Design review of a nanobody against a winged helix-turn-helix domain-containing protein

The target is a winged helix-turn-helix domain-containing protein from Bacteroidales, and the binder is a nanobody. Residues are numbered sequentially along each chain shown.

Target: MDKEQIGELAGIIWRTLNEKGKLSFEALLHETMLDSESVSTAIGWLAREDKIRFDEQNGITAFYVYHERYY

Starting nanobody: QVQLVESGGGLVQAGGSLRLSCAASGITFRNSVAGWYRQAPGKERELVAGIIVALGRTYYADSVKGRFTISRDNAKNTVYLQMNSLKPEDTAVYYCAAKDIDPGTGPYWGQGTQVTVSS

No protein described here was made or tested; the structures and the effects on binding are all computed.

The first variant paired alanine 34 to methionine, in CDR1, with isoleucine 52 to tyrosine, in CDR2. In the starting design Ala34 only grazed the target's Met33, while Ile52 rested against its Leu34. Computed binding went down sharply, so the starting design remained the working design. Tyr52 had turned toward the target's helix, with a hydrogen bond to Glu8 and contacts with Leu9 and Ile12, while Met34 did no more than Ala34 had. The new contacts don't explain the loss; the added bulk of the two side chains may have been hard to accommodate.

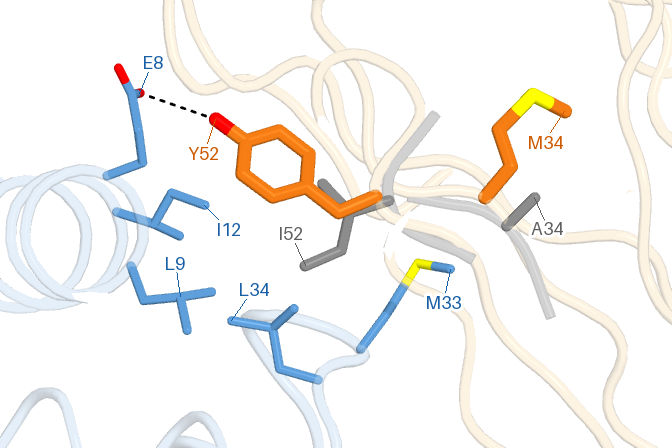
Isoleucine 52 to tyrosine and alanine 34 to methionine near the target's Glu8, Leu9, Ile12, Met33 and Leu34, with the old side chains gray, the new ones orange and the target's residues blue. These views use one predicted model apiece and draw its polar contacts as dashes; the text counts only contacts that most of the models share.

Next came two substitutions in CDR3, isoleucine 101 to threonine and proline 103 to leucine. Ile101 had lain against the target's Ile12, and Pro103 against Arg15, Thr16 and Glu19 on the same helix. The predicted effect was positive, and both substitutions were carried into the working design. Thr101 kept the contact with Ile12 and its backbone gained a hydrogen bond to Arg15, whereas Leu103 held no lasting contact with the target. That new hydrogen bond may be part of the reason, though the two changes were not separated.

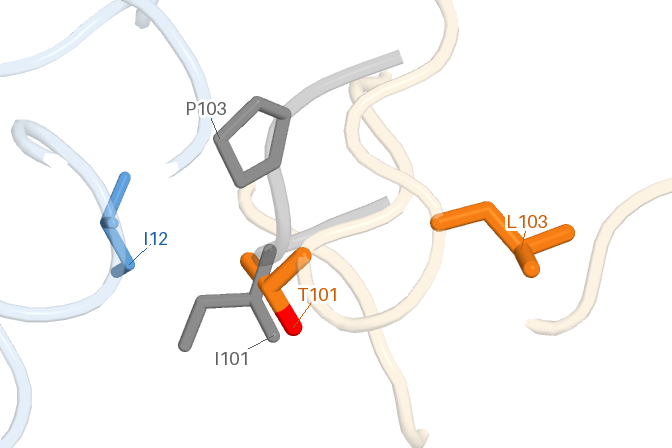
Proline 103 to leucine and isoleucine 101 to threonine near the target's Ile12, with the old binder laid onto the new pose.

The third variant held threonine 28 to isoleucine in CDR1, arginine 57 to valine in CDR2 and glycine 106 to aspartate in CDR3. Thr28 made no lasting contact. Arg57 formed a salt bridge with the target's Asp35 and a hydrogen bond to Ser38, and Gly106 lay near Lys20 and Glu31. Predicted affinity was much lower, and the working design was unchanged. Val57 reached only the edge of Gln5, and Ile28 still touched nothing. Asp106 paired with Lys20 but also sat near Glu31, and repulsion between those two acids could have contributed. Which substitution did the most harm can't be told.

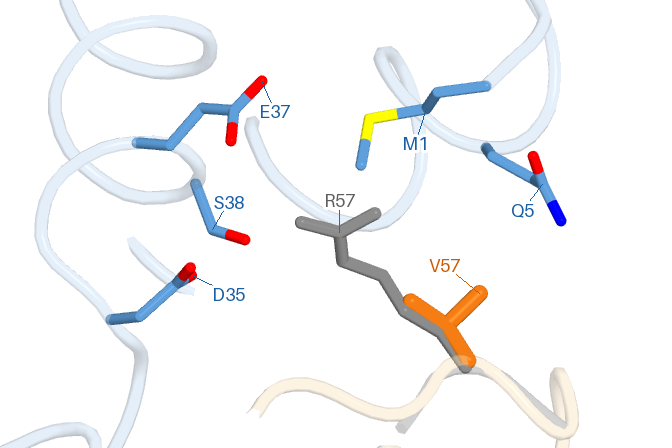
Arginine 57 to valine near the target's Met1, Gln5, Asp35, Glu37 and Ser38.

Two neighbors in CDR2 changed together in the next variant: alanine 54 to arginine and leucine 55 to valine. Ala54 had no lasting contact, while Leu55 sat against the target's Gln5 and Glu8. Computed binding went up, and both substitutions joined the working design. Arg54 formed a salt bridge with Glu8, although it also came near the positively charged Arg15. Val55 kept its two contacts and added Glu4. The attraction between Arg54 and Glu8 is a likely contributor, but the share owed to Val55 is unknown.

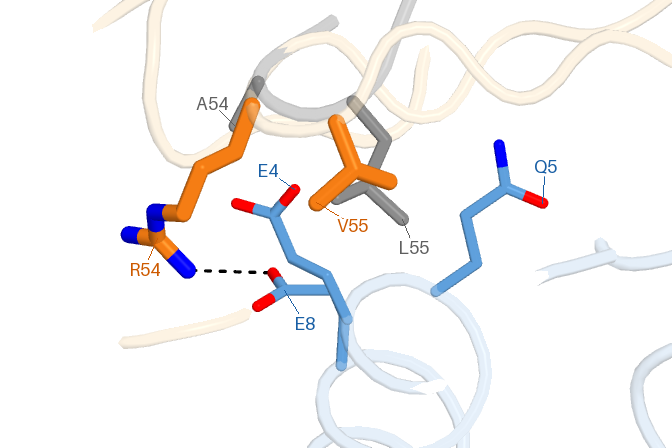
Leucine 55 to valine and alanine 54 to arginine near the target's Glu4, Gln5 and Glu8.

Arginine 57 to valine was then tried again, this time with aspartate 102 to serine in CDR3. Arg57 now touched the target's Met1 and Gln5, formed a salt bridge with Glu37 and hydrogen-bonded to Ser38. Asp102 formed a salt bridge with Arg15, though it lay close to the acidic Glu8. The pair was predicted to be harmful, and neither substitution was kept. Val57 retained only Gln5, and Ser102 just grazed Arg15. Giving up two charged partnerships at once may have cost too much.

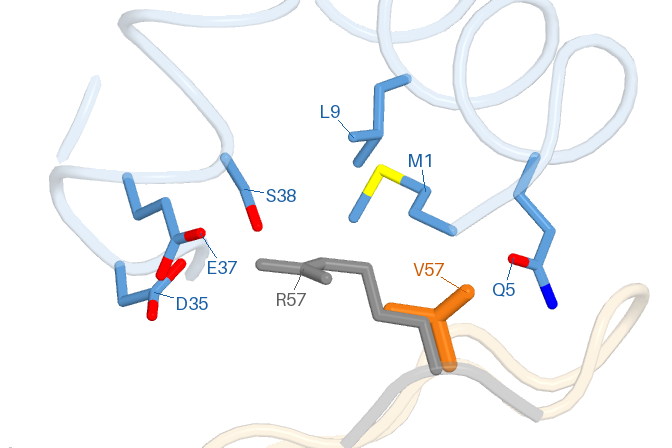
Arginine 57 to valine near the target's Met1, Gln5, Leu9, Asp35, Glu37 and Ser38.

Aspartate 102 to serine returned in a CDR3 variant with leucine 103 to valine and glycine 104 to valine. Asp102 still had its salt bridge with the target's Arg15 and its acidic neighbor Glu8; Leu103 and Gly104 did little more than skim Glu19. Together the three were predicted to be harmless, with computed binding about level, and the working design stayed as it was. Ser102 and Val103 made no lasting contact, while Val104 settled against Glu19. The salt bridge may be worth little because Asp102 also sits near an acid of like charge.

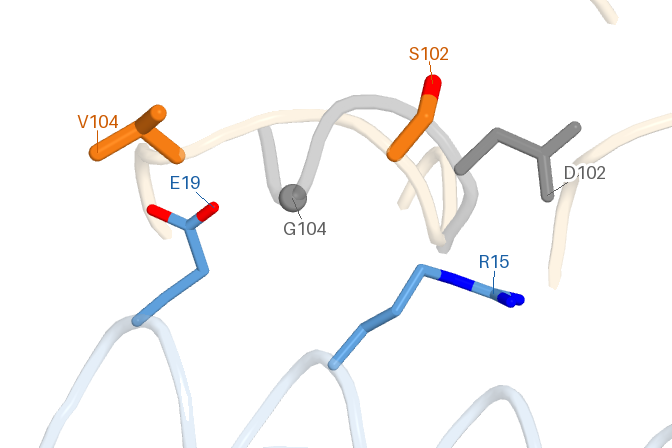
Glycine 104 to valine and aspartate 102 to serine near the target's Arg15 and Glu19.

In the seventh variant two CDR2 residues became proline: valine 55 and tyrosine 59. Val55 lay against the target's Glu4, Gln5 and Glu8. Tyr59 rested on Met33, Leu34 and Asp35, and its side chain hydrogen-bonded to the backbone of Met33. The predicted effect was strongly negative, so both original residues stayed. Pro55 kept Gln5 and Glu8, added Leu9 and made a backbone hydrogen bond to Gln5, but Pro59 held on to Asp35 alone. Losing the large aromatic side chain at 59 is a plausible reason, though the variant doesn't isolate it.

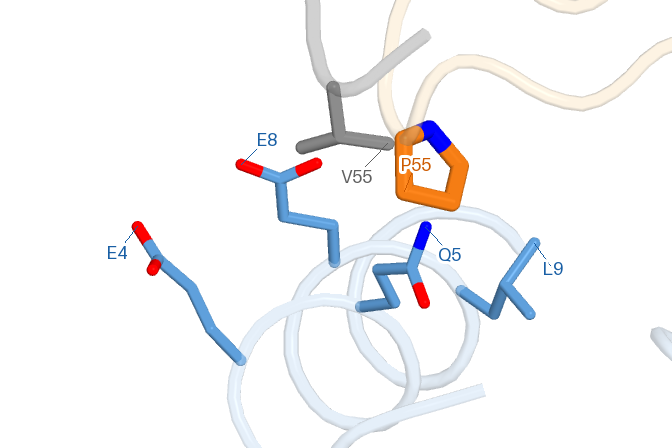
Valine 55 to proline near the target's Glu4, Gln5, Glu8 and Leu9.

Arginine 54 to leucine in CDR2 was combined with glycine 104 to alanine in CDR3. Arg54 was in a salt bridge with the target's Glu8 and near Arg15, and Gly104 lay at the edge of Glu19. Predicted affinity was lower, and the working design kept Arg54 and Gly104. Leu54 merely skirted Glu8, while Ala104 gained a fuller contact with Glu19. The likeliest reason is that leucine has no charge to offer Glu8.

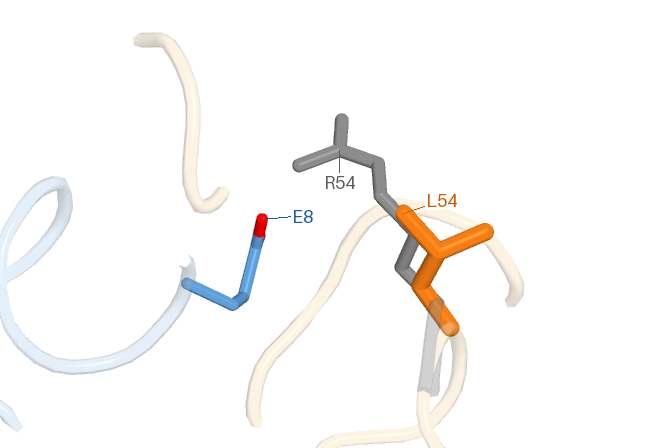
Arginine 54 to leucine near the target's Glu8.

The ninth variant changed arginine 57 to tyrosine in CDR2, and alanine 97 to valine and lysine 99 to arginine in CDR3. Arg57 had the contacts described above, with Met1, Gln5, Glu37 and Ser38. Ala97 sat against the target's Met33, and Lys99 formed a salt bridge with Glu31. Computed binding fell by a wide margin, and none of the three was kept. Tyr57 still touched Met1 and Gln5 but lost its links to Glu37 and Ser38. Val97 stayed on Met33, and Arg99 hydrogen-bonded to the backbone of Glu31. So large a drop isn't explained by these contacts, and no single substitution can be blamed.

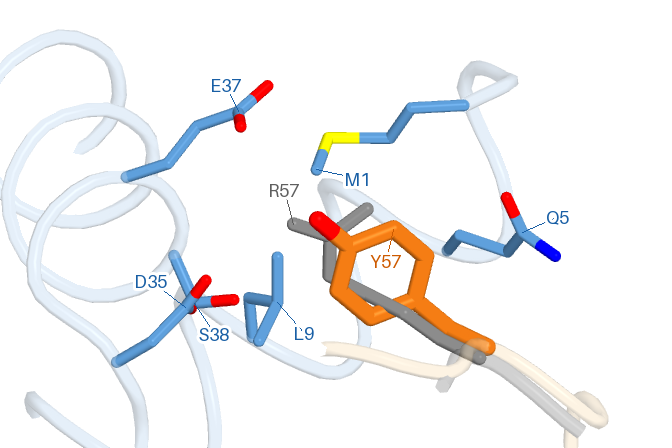
Arginine 57 to tyrosine near the target's Met1, Gln5, Leu9, Asp35, Glu37 and Ser38.

Two tryptophans entered CDR3 next, through lysine 99 to tryptophan and threonine 101 to tryptophan. Lys99 held its salt bridge with the target's Glu31; Thr101 lay against Ile12, with its backbone hydrogen-bonded to Arg15. The pair was predicted to be very harmful, and the working design was retained. The modelled complex was too uncertain for its contacts to be read. Two such bulky side chains in one loop may simply not fit.

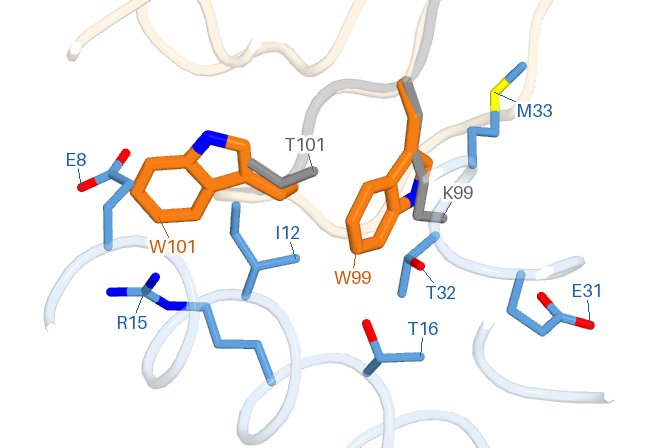
Lysine 99 to tryptophan and threonine 101 to tryptophan near the target's Glu8, Ile12, Arg15, Thr16, Glu31, Thr32 and Met33.

Glycine 35 to aspartate in CDR1 was then joined with aspartate 102 to histidine in CDR3. Gly35 came only just within reach of the target's Met33, and Asp102 was the partner of Arg15. Predicted affinity dropped steeply, and neither substitution was adopted. Again the model gave no dependable placement of the binder, so contacts can't explain the result. An acid at 35, close to the oily Met33, may have been part of the trouble.

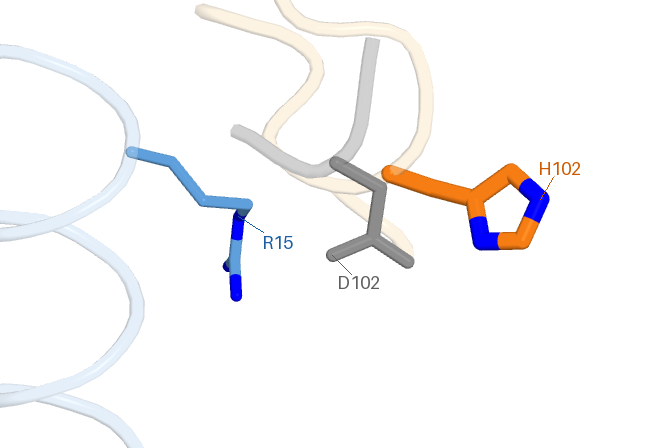
Aspartate 102 to histidine near the target's Arg15, with the variant laid onto the earlier design's pose.

The twelfth variant put valine at three positions: isoleucine 52 and arginine 57 in CDR2, and glycine 104 in CDR3. Ile52 sat against the target's Leu9 and Leu34, Arg57 still had its salt bridge with Glu37 and hydrogen bond to Ser38, and Gly104 only grazed Glu19. The predicted effect was positive, and all three valines entered the working design. Val52 touched its surroundings lightly and Val57 kept only Gln5, but Val104 now lay across Arg15, Thr16, Glu19 and Lys20. That broader contact may have outweighed what Arg57 gave up, although the three were never tested apart.

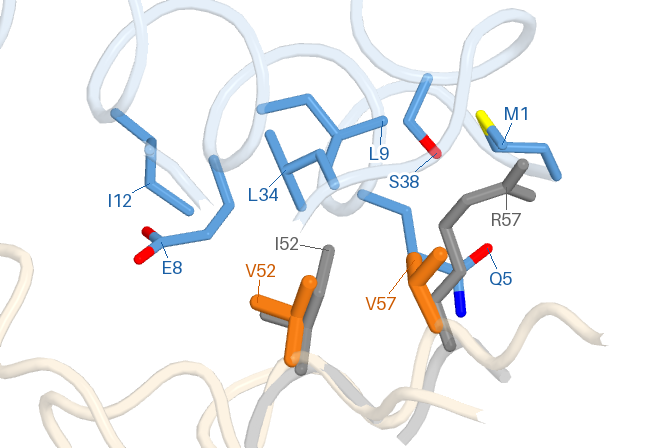
Arginine 57 to valine and isoleucine 52 to valine near the target's Met1, Gln5, Glu8, Leu9, Ile12, Leu34 and Ser38.

Two of those valines were then enlarged, valine 52 to isoleucine and valine 104 to isoleucine. Val52 lightly touched the target's Glu8, Leu9, Ile12 and Leu34, and Val104 covered the helix stretch from Arg15 to Lys20. Computed binding went down, and both valines stayed. Ile52 made firmer contact with Leu9, Ile12 and Leu34, while Ile104 lost Lys20. The slightly larger side chains may fit less comfortably, even where they touch more.

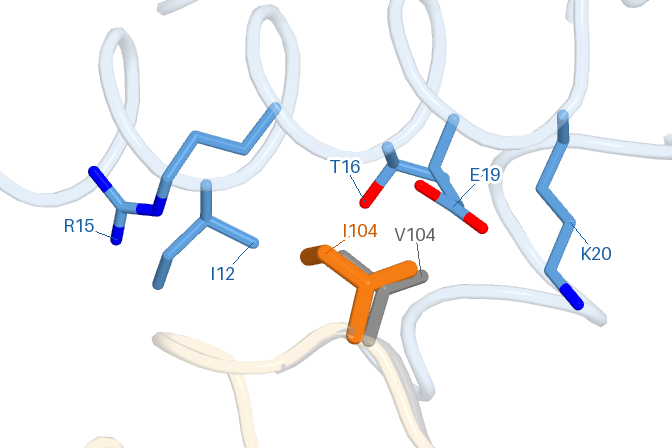
Valine 104 to isoleucine near the target's Ile12, Arg15, Thr16, Glu19 and Lys20.

The next variant combined tyrosine 59 to phenylalanine in CDR2 with alanine 97 to leucine and lysine 99 to arginine in CDR3. Tyr59 rested on the target's Met33, Leu34 and Asp35 and hydrogen-bonded to the backbone of Met33. Ala97 also met Met33, and Lys99 lay against Glu31 and Thr32 with a hydrogen bond to the backbone of Glu31. The trio was predicted to be harmful, and the working design did not change. All three new residues kept their neighbors, but Phe59, lacking a hydroxyl, lost the hydrogen bond. That is the clearest candidate for the cause, though not a proven one.

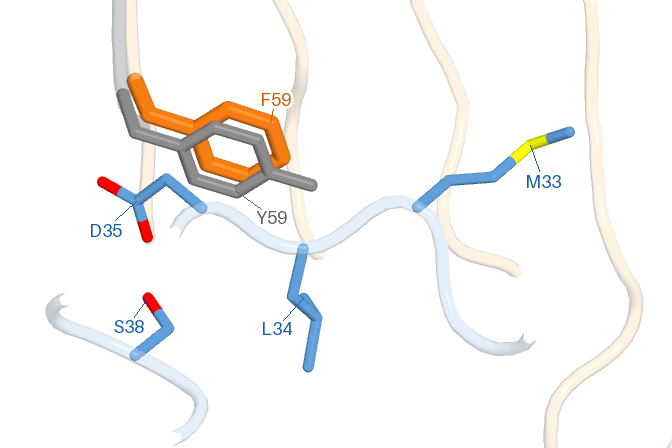
Tyrosine 59 to phenylalanine near the target's Met33, Leu34, Asp35 and Ser38.

In CDR3, alanine 98 to threonine accompanied valine 104 to lysine. Ala98 was at the margin of the target's Met33, and Val104 lay across Arg15, Thr16, Glu19 and Lys20. Predicted affinity was lower, so both substitutions were dropped. Thr98 behaved much as Ala98 had, while Lys104 kept Arg15 and Glu19 but lost Thr16 and Lys20. A positive charge placed near Arg15 and Lys20 probably meets some repulsion.

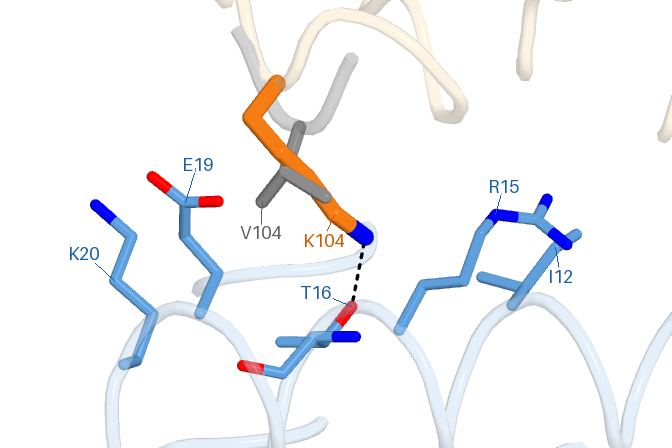
Valine 104 to lysine near the target's Ile12, Arg15, Thr16, Glu19 and Lys20.

Valine 33 to threonine, in CDR1, was paired with aspartate 102 to tryptophan in CDR3. Val33 sat against the target's Met33 and Leu34, and Asp102 had its salt bridge with Arg15. Computed binding barely moved, and the working design was left alone. Thr33 kept Met33 but not Leu34, and Trp102 lay against Arg15 without a charge to pair with it. The large aromatic surface may make up for the lost salt bridge.

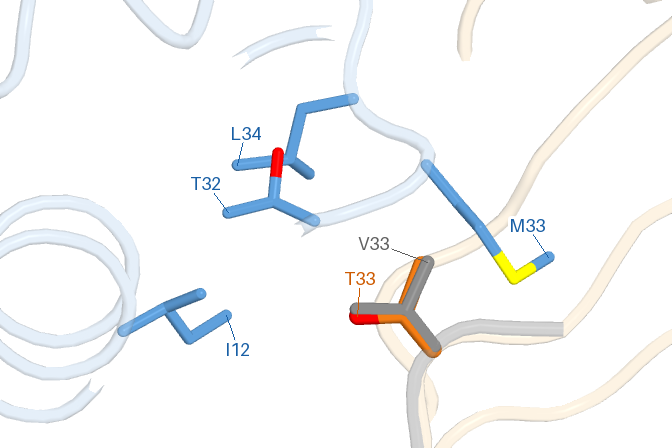
Valine 33 to threonine near the target's Ile12, Thr32, Met33 and Leu34.

The last variant brought back aspartate 102 to serine and leucine 103 to valine, now with Val104 already in place. Asp102 was still paired with the target's Arg15 and close to Glu8, and Leu103 had no lasting contact. The two were predicted to be harmless, with no clear gain or loss, and were not carried forward. Ser102 only brushed Arg15, and Val103 touched nothing. As before, the nearby Glu8 may cancel much of what Asp102 gains from Arg15.

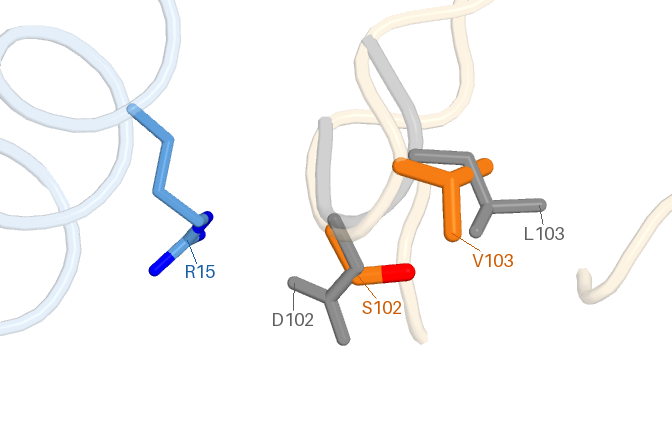
Aspartate 102 to serine and leucine 103 to valine near the target's Arg15.

The overall best is therefore the working design set by the twelfth variant. It differs from the start by Val52, Arg54, Val55, Val57, Thr101, Leu103 and Val104, and its predicted affinity is far higher.

Final nanobody: QVQLVESGGGLVQAGGSLRLSCAASGITFRNSVAGWYRQAPGKERELVAGIVVRVGVTYYADSVKGRFTISRDNAKNTVYLQMNSLKPEDTAVYYCAAKDTDLVTGPYWGQGTQVTVSS

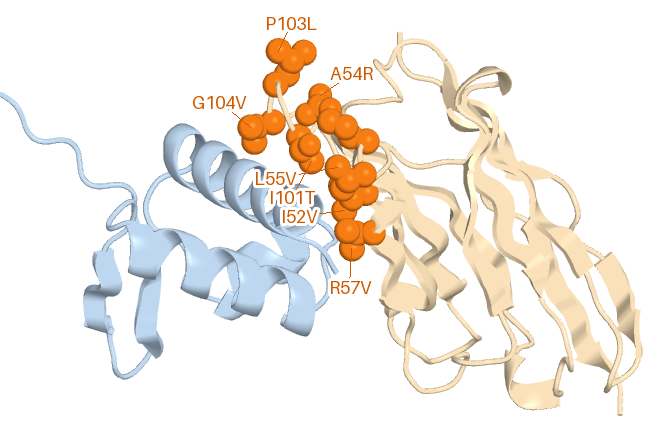
The whole final complex, with the target pale blue, the binder pale orange and the side chains that differ from the start shown as orange spheres.

For this target, the predictions favor a binder that meets the helix from Glu4 to Lys20 with CDR2 and CDR3 while holding the loop around Met33. At 54 they favor a positive charge facing the target's Glu8: arginine arrived in a variant that gained, and leucine there came with a loss. At 59 they favor tyrosine, which offers both an aromatic face and a hydrogen bond to the backbone of Met33; proline and phenylalanine each appeared in variants that lost. Compact valine looks suitable at 52, 55 and 104. Tyrosine or isoleucine at 52, proline at 55, and alanine, isoleucine or lysine at 104 all came with losses, always beside another change.

Threonine at 101 supports the contact with Ile12 and a backbone hydrogen bond to Arg15. Lysine at 99 is best left alone, since arginine and tryptophan there appeared only in variants that lost. Position 57 depends on its company: valine came with losses twice, then with a gain alongside Val52 and Val104, so a salt bridge there doesn't seem essential. Position 102 is tolerant, as serine and tryptophan both appeared in variants that held level, and so is 33, where threonine did. What the predictions advise against is crowding CDR3 with tryptophans, adding acids at 35 or 106, and putting extra positive charge beside Arg15 and Lys20. Because most substitutions were tried in company, testing them singly would be the most useful next step.